Side-chain swaps in a nanobody against a bacterial ubiquitinyl hydrolase 1

The starting design was a 116-residue nanobody, modelled with all three CDRs against a helical face and an adjoining loop of a bacterial ubiquitinyl hydrolase 1.

Target sequence: MRLWHSELIPFLPKSQLLAQWRELNSIFKKQDQHILINYIYEYPKEDLYCYTALVLEEMRNRHINIRTIDKMEHYFENVQPSSIYEPFKQHHDIQYLTICYFNLLEKYIRGQKDFTSDQFENLKHFYEEKKEQLN

Starting nanobody: QLQLVESGGGLVQAGGSMRLSCAASGSVSAALMGWHRQAPGKQRELVAAILLGKTSYDDSVKGRFTISRDNTKNTVYLQMNSLKVEDTAVYYCARTYLGYGGKTYWGQGTQVTVSS

Co-folded model of the target and the binder:
């Protein structure tokens, strides 16, 4: 269980995008405790609300039907819209981006069926451009 | 390219009502959408915002204005009731892209004039 780096949401294969939505719903219902995600509870709920909006927008852009949002609505009942546009900014840094990229690279190399060569090339170009900005 | 087109503005008597519309060329369902206004000689100010199902309002318009959206029409609305002369302004629709620096895109604006 992990939250993919927020900048990678548009580049996820469908399996990872759908899994992210399921894992978010588990967090909304159970407030799961896991070493890879516990940092999210140190941020305002507005950060996770923004992250959730990124996931849902990508699912909608791909025409993925969302059947229910009840757990989300309950979890965020006291959240207000905000100008937070970089969710988990301190945690979702370049090192976290790199970790997430190589995890996706491994899935591609292992032949994950729904990870097309076009999708991987888009991810790779994005990552290489971000790395170039550091040099 | 994202386009936002406002409509529904005009002249209205104080105490009256008006509904503004903002037609977007893309989906608004998961977007941070807002209405801003700019009165003569003043800075542009946020009036109302909506993200997913949550709304917020400037204190000066709470209880009088309602932001809403129709996802099937890619349209955001501002219902303005109990209008006051001080609500006179150009009203702008805005979309703020989450992530990547939070870029905001604006419509052309629609004039609302409230006469006493």
């Amino acid at each position: 269980m992990r939250l993919w780096h927020s900048e990678l949401i548009p580049f996820l294969p469908k399996s990872q995008l759908l899994a992210q939505w399921r894992e978010l719903n588990s967090i909304f219902k159970k407030q799961d405790q896991h070493i890879l995600i516990n940092y999210i509870y140190e941020y305002p709920k507005e950060d996770l609300y923004c992250y959730t909006a990124l996931v849902l927008e990508e699912m909608r852009n791909r025409h993925i039907n969302i059947r229910t949002i009840d757990k989300m609505e309950h979890y965020f009942e006291n959240v207000q819209p905000s100008s937070i546009y970089e969710p988990f900014k301190q945690h979702h840094d370049i090192q976290y981006l790199t970790i997430c990229y190589f995890n996706l690279l491994e899935k591609y190399i292992r032949g994950q069926k729904d990870f097309t060569s076009d999708q991987f090339e888009n991810l790779k170009h994005f990552y290489e451009e971000k790395k170039e900005q550091l040099n | 390219q994202l386009q936002l087109v406002e409509s529904g503005g005009g002249l209205v008597q104080a105490g009256g009502s008006m509904r503004l519309s903002c037609a977007a060329s893309g989906s608004v369902s998961a977007a941070l959408m807002g209405w801003h206004r700019q009165a003569p000689g003043k800075q542009r100010e946020l009036v109302a915002a909506i993200l997913l199902g949550k709304t917020s309002y400037d204190d000066s318009v709470k209880g009088r204005f309602t932001i809403s959206r129709d996802n099937t029409k890619n349209t955001v609305y501002l219902q303005m009731n109990s209008l006051k002369v001080e609500d006179t302004a150009v009203y702008y629709c805005a979309r703020t892209y989450l992530g990547y620096g939070g870029k905001t895109y604006w419509g052309q604006g629609t004039q609302v004039t409230v006469s006493s």

Numbering runs sequentially along each chain, not by an antibody scheme. In CDR1, S27 hydrogen-bonded to target R60, and A30 lay against target L56 and E57. In CDR2, L51 and L52 covered target Y49 and A53, while K54 reached the backbone of target F76 and E77. In CDR3, R95 formed a salt bridge with target E57, L98 sat among target C50, L54 and Y85, and the backbones of G99 and G101 bonded to target Y85 and E86, respectively.

All structures and outcomes here were computed, and none was measured in an experiment. Each step was built on, and compared with, the best design so far, called the reference.

The first step, L51->Q, ranked far lower than the start. The leucine had rested on target Y49 and A53, with its backbone hydrogen-bonded to Y49. The variant could not be placed reliably, but a polar amide was probably a poor match for an aromatic ring and a methyl group.

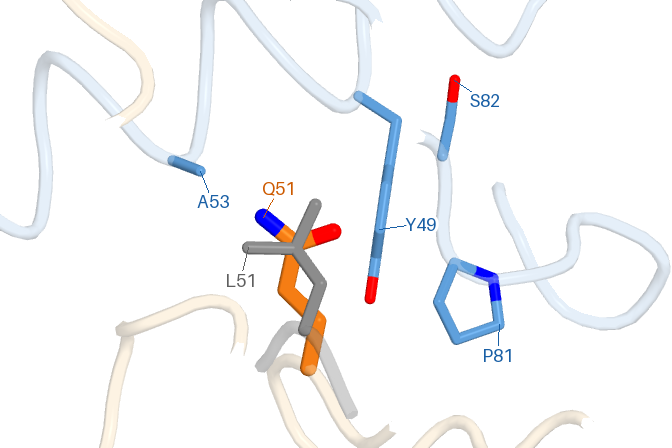
The binder's L51->Q swap, with the old side chain gray, the new one orange, and target Y49, A53, P81 and S82 blue. Here and below, any dashes link polar atoms that lie close in one sampled model; some don't hold up in repeat predictions, and the text doesn't count them.

L51->M + G99->A + Y100->G was predicted to bind worse. The swaps altered the leucine on target Y49, the glycine bonded to target Y85 and the tyrosine against target F126. With no dependable structure for the variant, the loss could not be assigned to any one of them.

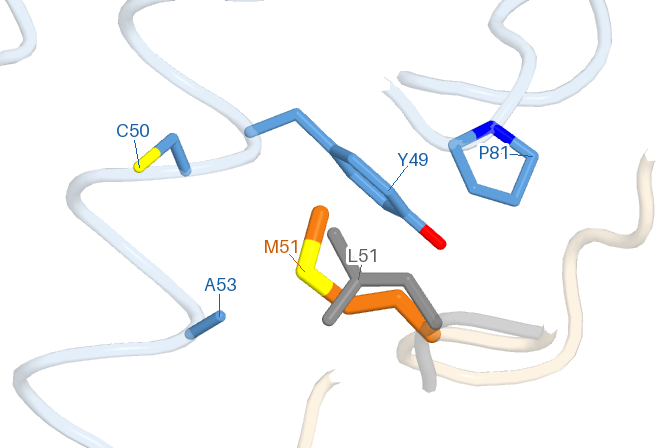
Binder L51->M beside target Y49, C50, A53 and P81.

G53->F ranked far higher and became the reference. The glycine had only grazed target Y49, whereas the phenylalanine lay against target Y49, M72, E73 and F76. Both it and binder K54 also gained backbone hydrogen bonds to Y49. The ring seems to have covered a largely hydrophobic patch that glycine had left bare.

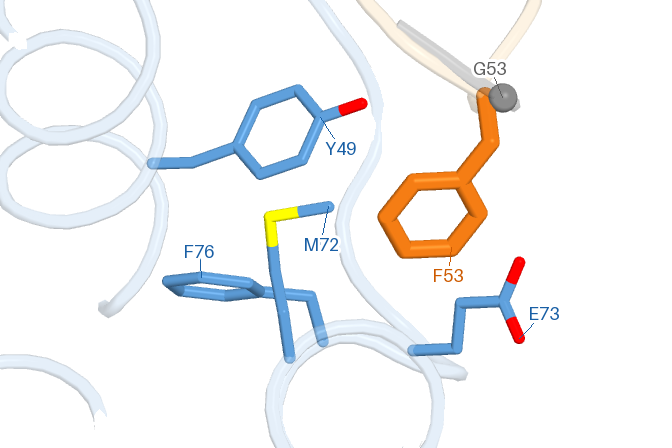
Binder G53->F with target Y49, M72, E73 and F76.

With A31->P, the design ranked lower. The alanine had made no lasting contact, and the proline reached target E57, but binder A30 lost its own contact there. A new hydrogen bond from binder S29 to target N61 apparently did not repay the cost of rearranging CDR1.

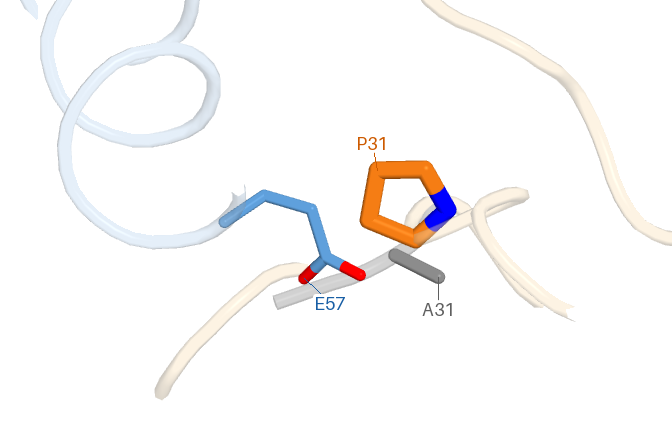
Binder A31->P next to target E57.

K54->H + T96->N + G99->K was predicted to bind far worse and gave no trustworthy pose. The lysine had lain along target Y49, V79 and P81 and bonded to the backbone of E77 and V79. The glycine had paired with the backbone of target Y85, while the threonine had no steady partner. Disturbing either set of hydrogen bonds could plausibly have caused the drop.

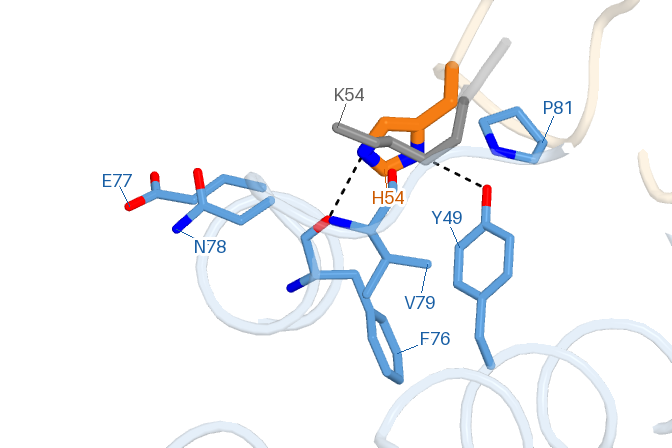
Binder K54->H with target Y49, F76, E77, N78, V79 and P81.

On its own, G99->A ranked lower. The main-chain hydrogen bond to target Y85 disappeared, and the alanine merely brushed target L54 and Y85. Binder L98 also came off Y85, and binder Y100 lost the contact it had by then with target E7. Even a methyl group may have kept this turn from approaching the target's backbone.

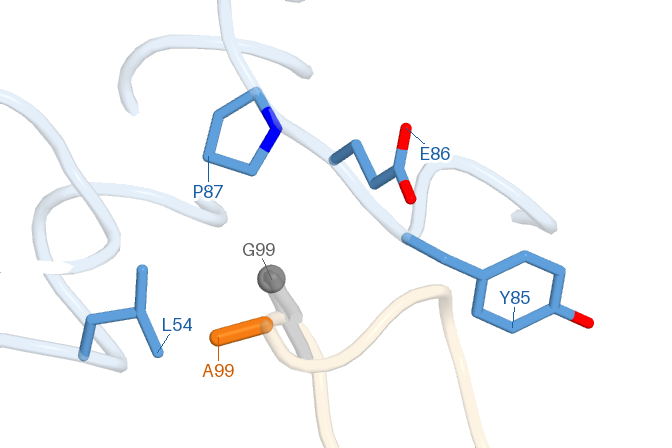
Binder G99->A near target L54, Y85, E86 and P87.

M33->K + F53->W + Y100->G was predicted to bind better, and all three swaps were carried forward. The tryptophan covered the same target residues as the phenylalanine, though without the backbone bond to Y49. Binder position 33 had no stable contact before or after, position 100 gave up target E7, and binder S56 left target P81. The larger ring may have filled its patch more fully, but the contacts did not explain the gain or single out a swap.

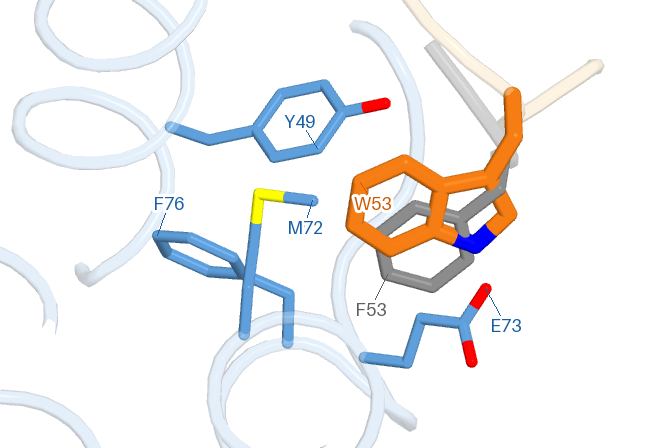
Binder F53->W with target Y49, M72, E73 and F76.

T96->W ranked far below this new reference. The threonine had come to rest against target Y85, while the tryptophan found no consistent partner, and binder L52 lost touch with target T52. The indole was probably too bulky to take the threonine's place.

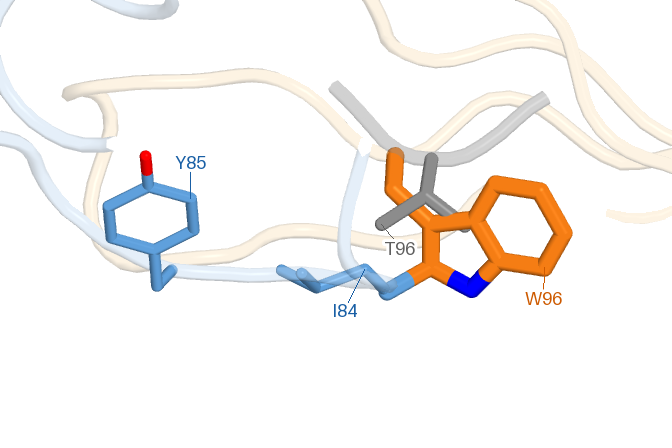
Binder T96->W beside target I84 and Y85.

After L98->S, predicted binding was far worse. The leucine had bridged target C50, L54 and Y85, but the serine reached only L54, and binder L52 again parted from target T52. A short, polar side chain presumably left this nonpolar hollow underfilled.

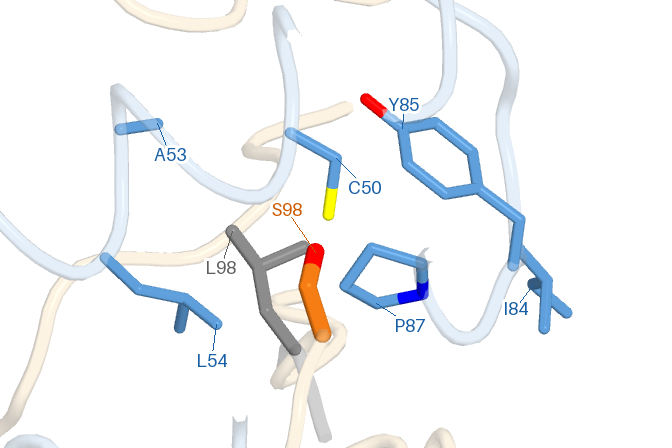
Binder L98->S among target C50, A53, L54, I84, Y85 and P87.

S29->I + L52->V + G99->K ranked far lower, with no reliable placement on the target. The serine had only skimmed target N61, whereas the leucine had spread over target Y49, T52, A53 and L56, and the glycine had bonded to target Y85. The earlier alanine result made losing binder G99 a likely contributor, though the shorter valine could also have cost packing.

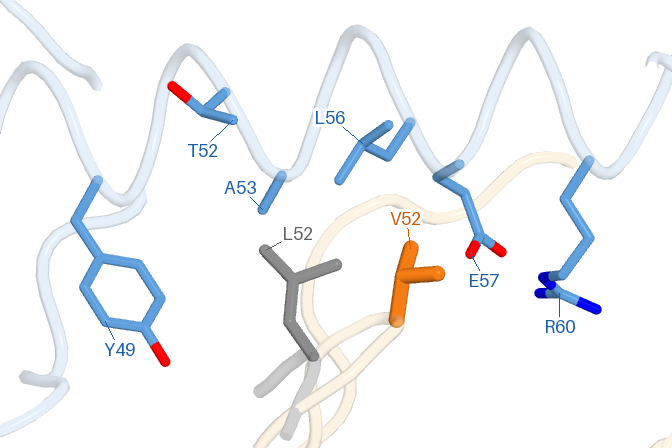
Binder L52->V with target Y49, T52, A53, L56, E57 and R60.

The single swap K54->Y was predicted to bind far worse, and its pose was uncertain. The lysine had run past target Y49 and P81 to hydrogen-bond with the backbone of target F76, E77 and V79. An ammonium group on a flexible stalk suits such a cluster of carbonyls, and a rigid phenol probably could not serve them in the same way.

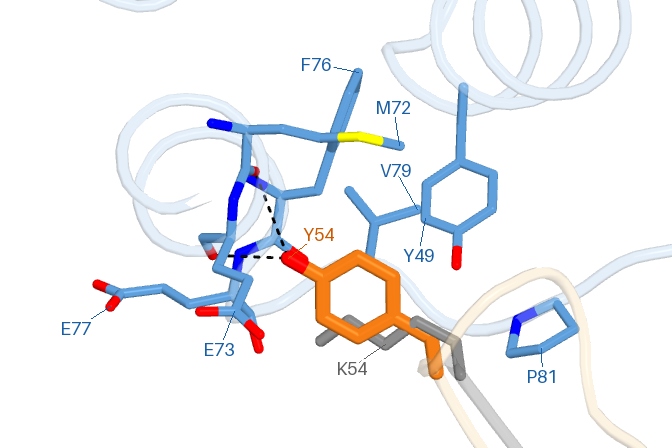
Binder K54->Y with target Y49, M72, E73, F76, E77, V79 and P81.

W53->D ranked lower. The aspartate hydrogen-bonded to target Y49, but it gave up the tryptophan's packing on target Y49, M72, E73 and F76 and put a negative charge near E73. Lost burial and charge repulsion likely both contributed.

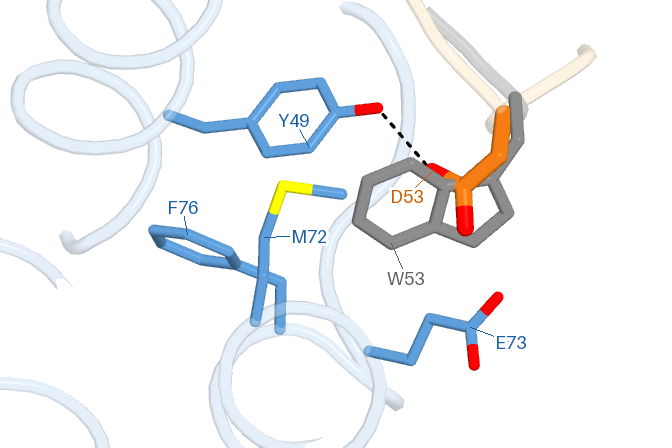
Binder W53->D near target Y49, M72, E73 and F76.

L98->F gave a design that ranked far lower. The phenylalanine met target C50, L54 and Y85 just as the leucine had, and the only loss was between binder L52 and target T52. These contacts did not account for so large a fall, although the hollow may fit a branched side chain better than a flat ring.

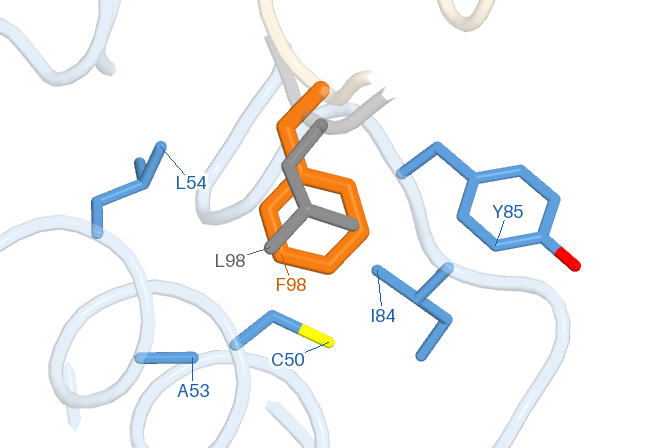
Binder L98->F among target C50, A53, L54, I84 and Y85.

A31->P, tried again on the current reference, ranked higher and was kept. Where the alanine had no steady contact, the proline now nestled against target A53, L54 and E57. Binder K33 gained a salt bridge to target E57, binder L51 reached target C50, and binder Y97 bonded to the backbone of target S6. These gains apparently outweighed contacts lost by binder A30 and L52. The salt bridge, unavailable with methionine at position 33, could explain the reversal, but binder positions 53 and 100 had also changed since the first attempt.

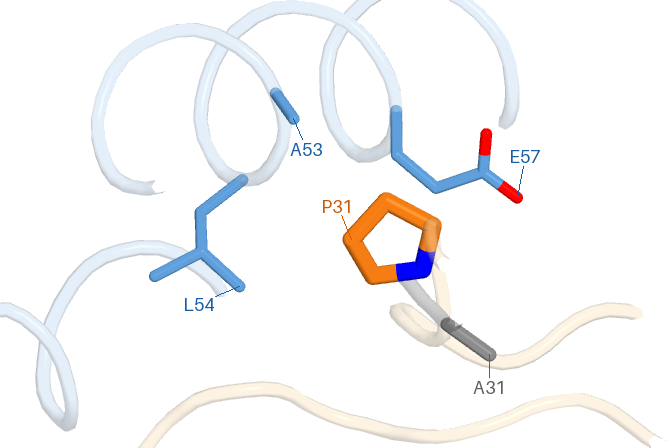
Binder A31->P beside target A53, L54 and E57.

Repeated in this background, L51->Q was predicted to bind worse. The glutamine kept the packing and backbone bond with target Y49 but traded target C50 and A53 for P81, and the nanobody shifted. Binder S29 picked up hydrogen bonds to target E57 and N61, while binder K33 lost its salt bridge and W53 left target F76. This again suggested that a nonpolar residue at position 51 helped seat the binder on the helix.

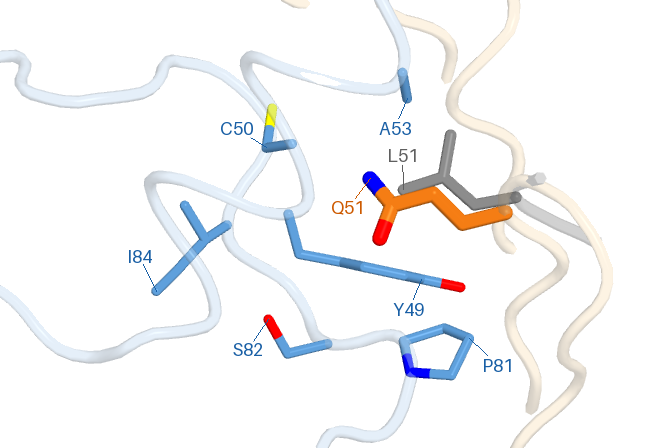
Binder L51->Q with target Y49, C50, A53, P81, S82 and I84.

K54->N + T96->I + Y97->T ranked lower. The asparagine still bonded to the backbone of target F76 and V79, but no longer to E77, and it lost the packing on target V79 and P81. The isoleucine settled on target Y85, while the threonine at 97 lost the tyrosine's contacts with target S6, P10 and L54. The binder also moved, drawing its P31 off target A53 and L54. Shorter reach at binder positions 54 and 97 was a plausible cause, though the swaps were not tested separately.

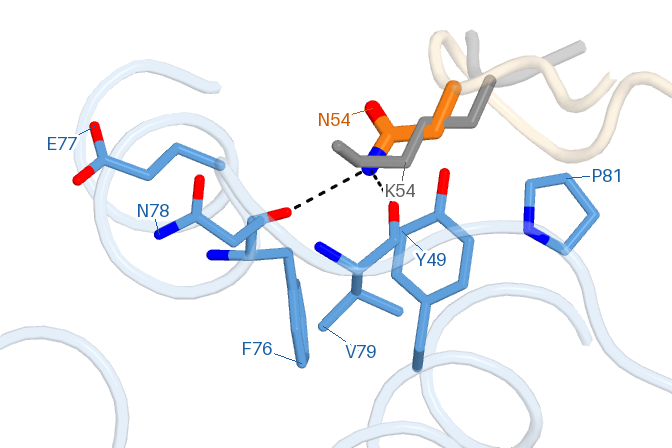
Binder K54->N with target Y49, F76, E77, N78, V79 and P81.

The best design overall therefore carried A31->P + M33->K + G53->W + Y100->G relative to the start. It ranked far higher than the start, and its interface was predicted with confidence.

Final nanobody: QLQLVESGGGLVQAGGSMRLSCAASGSVSAPLKGWHRQAPGKQRELVAAILLWKTSYDDSVKGRFTISRDNTKNTVYLQMNSLKVEDTAVYYCARTYLGGGGKTYWGQGTQVTVSS

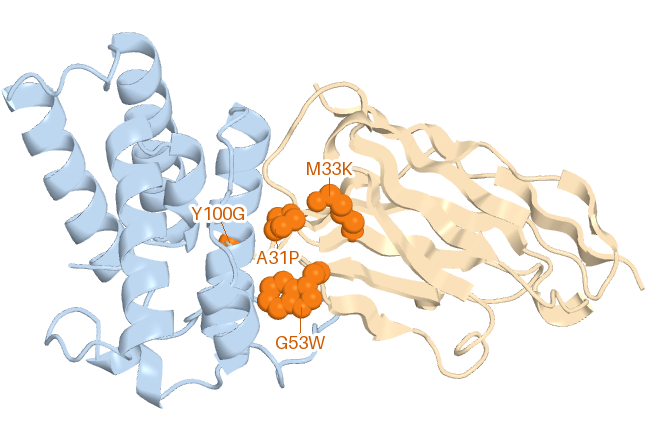
The whole final complex, with the target pale blue, the binder pale orange and the side chains that differ from the start as orange spheres.

Taken together, the predictions favored a binder whose CDR2 gathered around target Y49. That meant leucines at binder positions 51 and 52 against the helix, a large aromatic at 53 over target M72 and F76, and a lysine at 54 reaching the backbone of target F76, E77 and V79. In CDR3 they favored leucine at 98 against target C50 and L54, glycine at 99 and a compact residue at 96, with Y97 reaching target S6 and P10 and the backbone of G100 and G101 bonding to target E86. In CDR1, proline at 31 was favored only in the background containing K33, W53 and G100, where the lysine could pair with target E57.

The predictions argued against glutamine at binder position 51, glycine or an acid at 53, tyrosine at 54, tryptophan at 96, either serine or phenylalanine at 98, and even a methyl group at 99.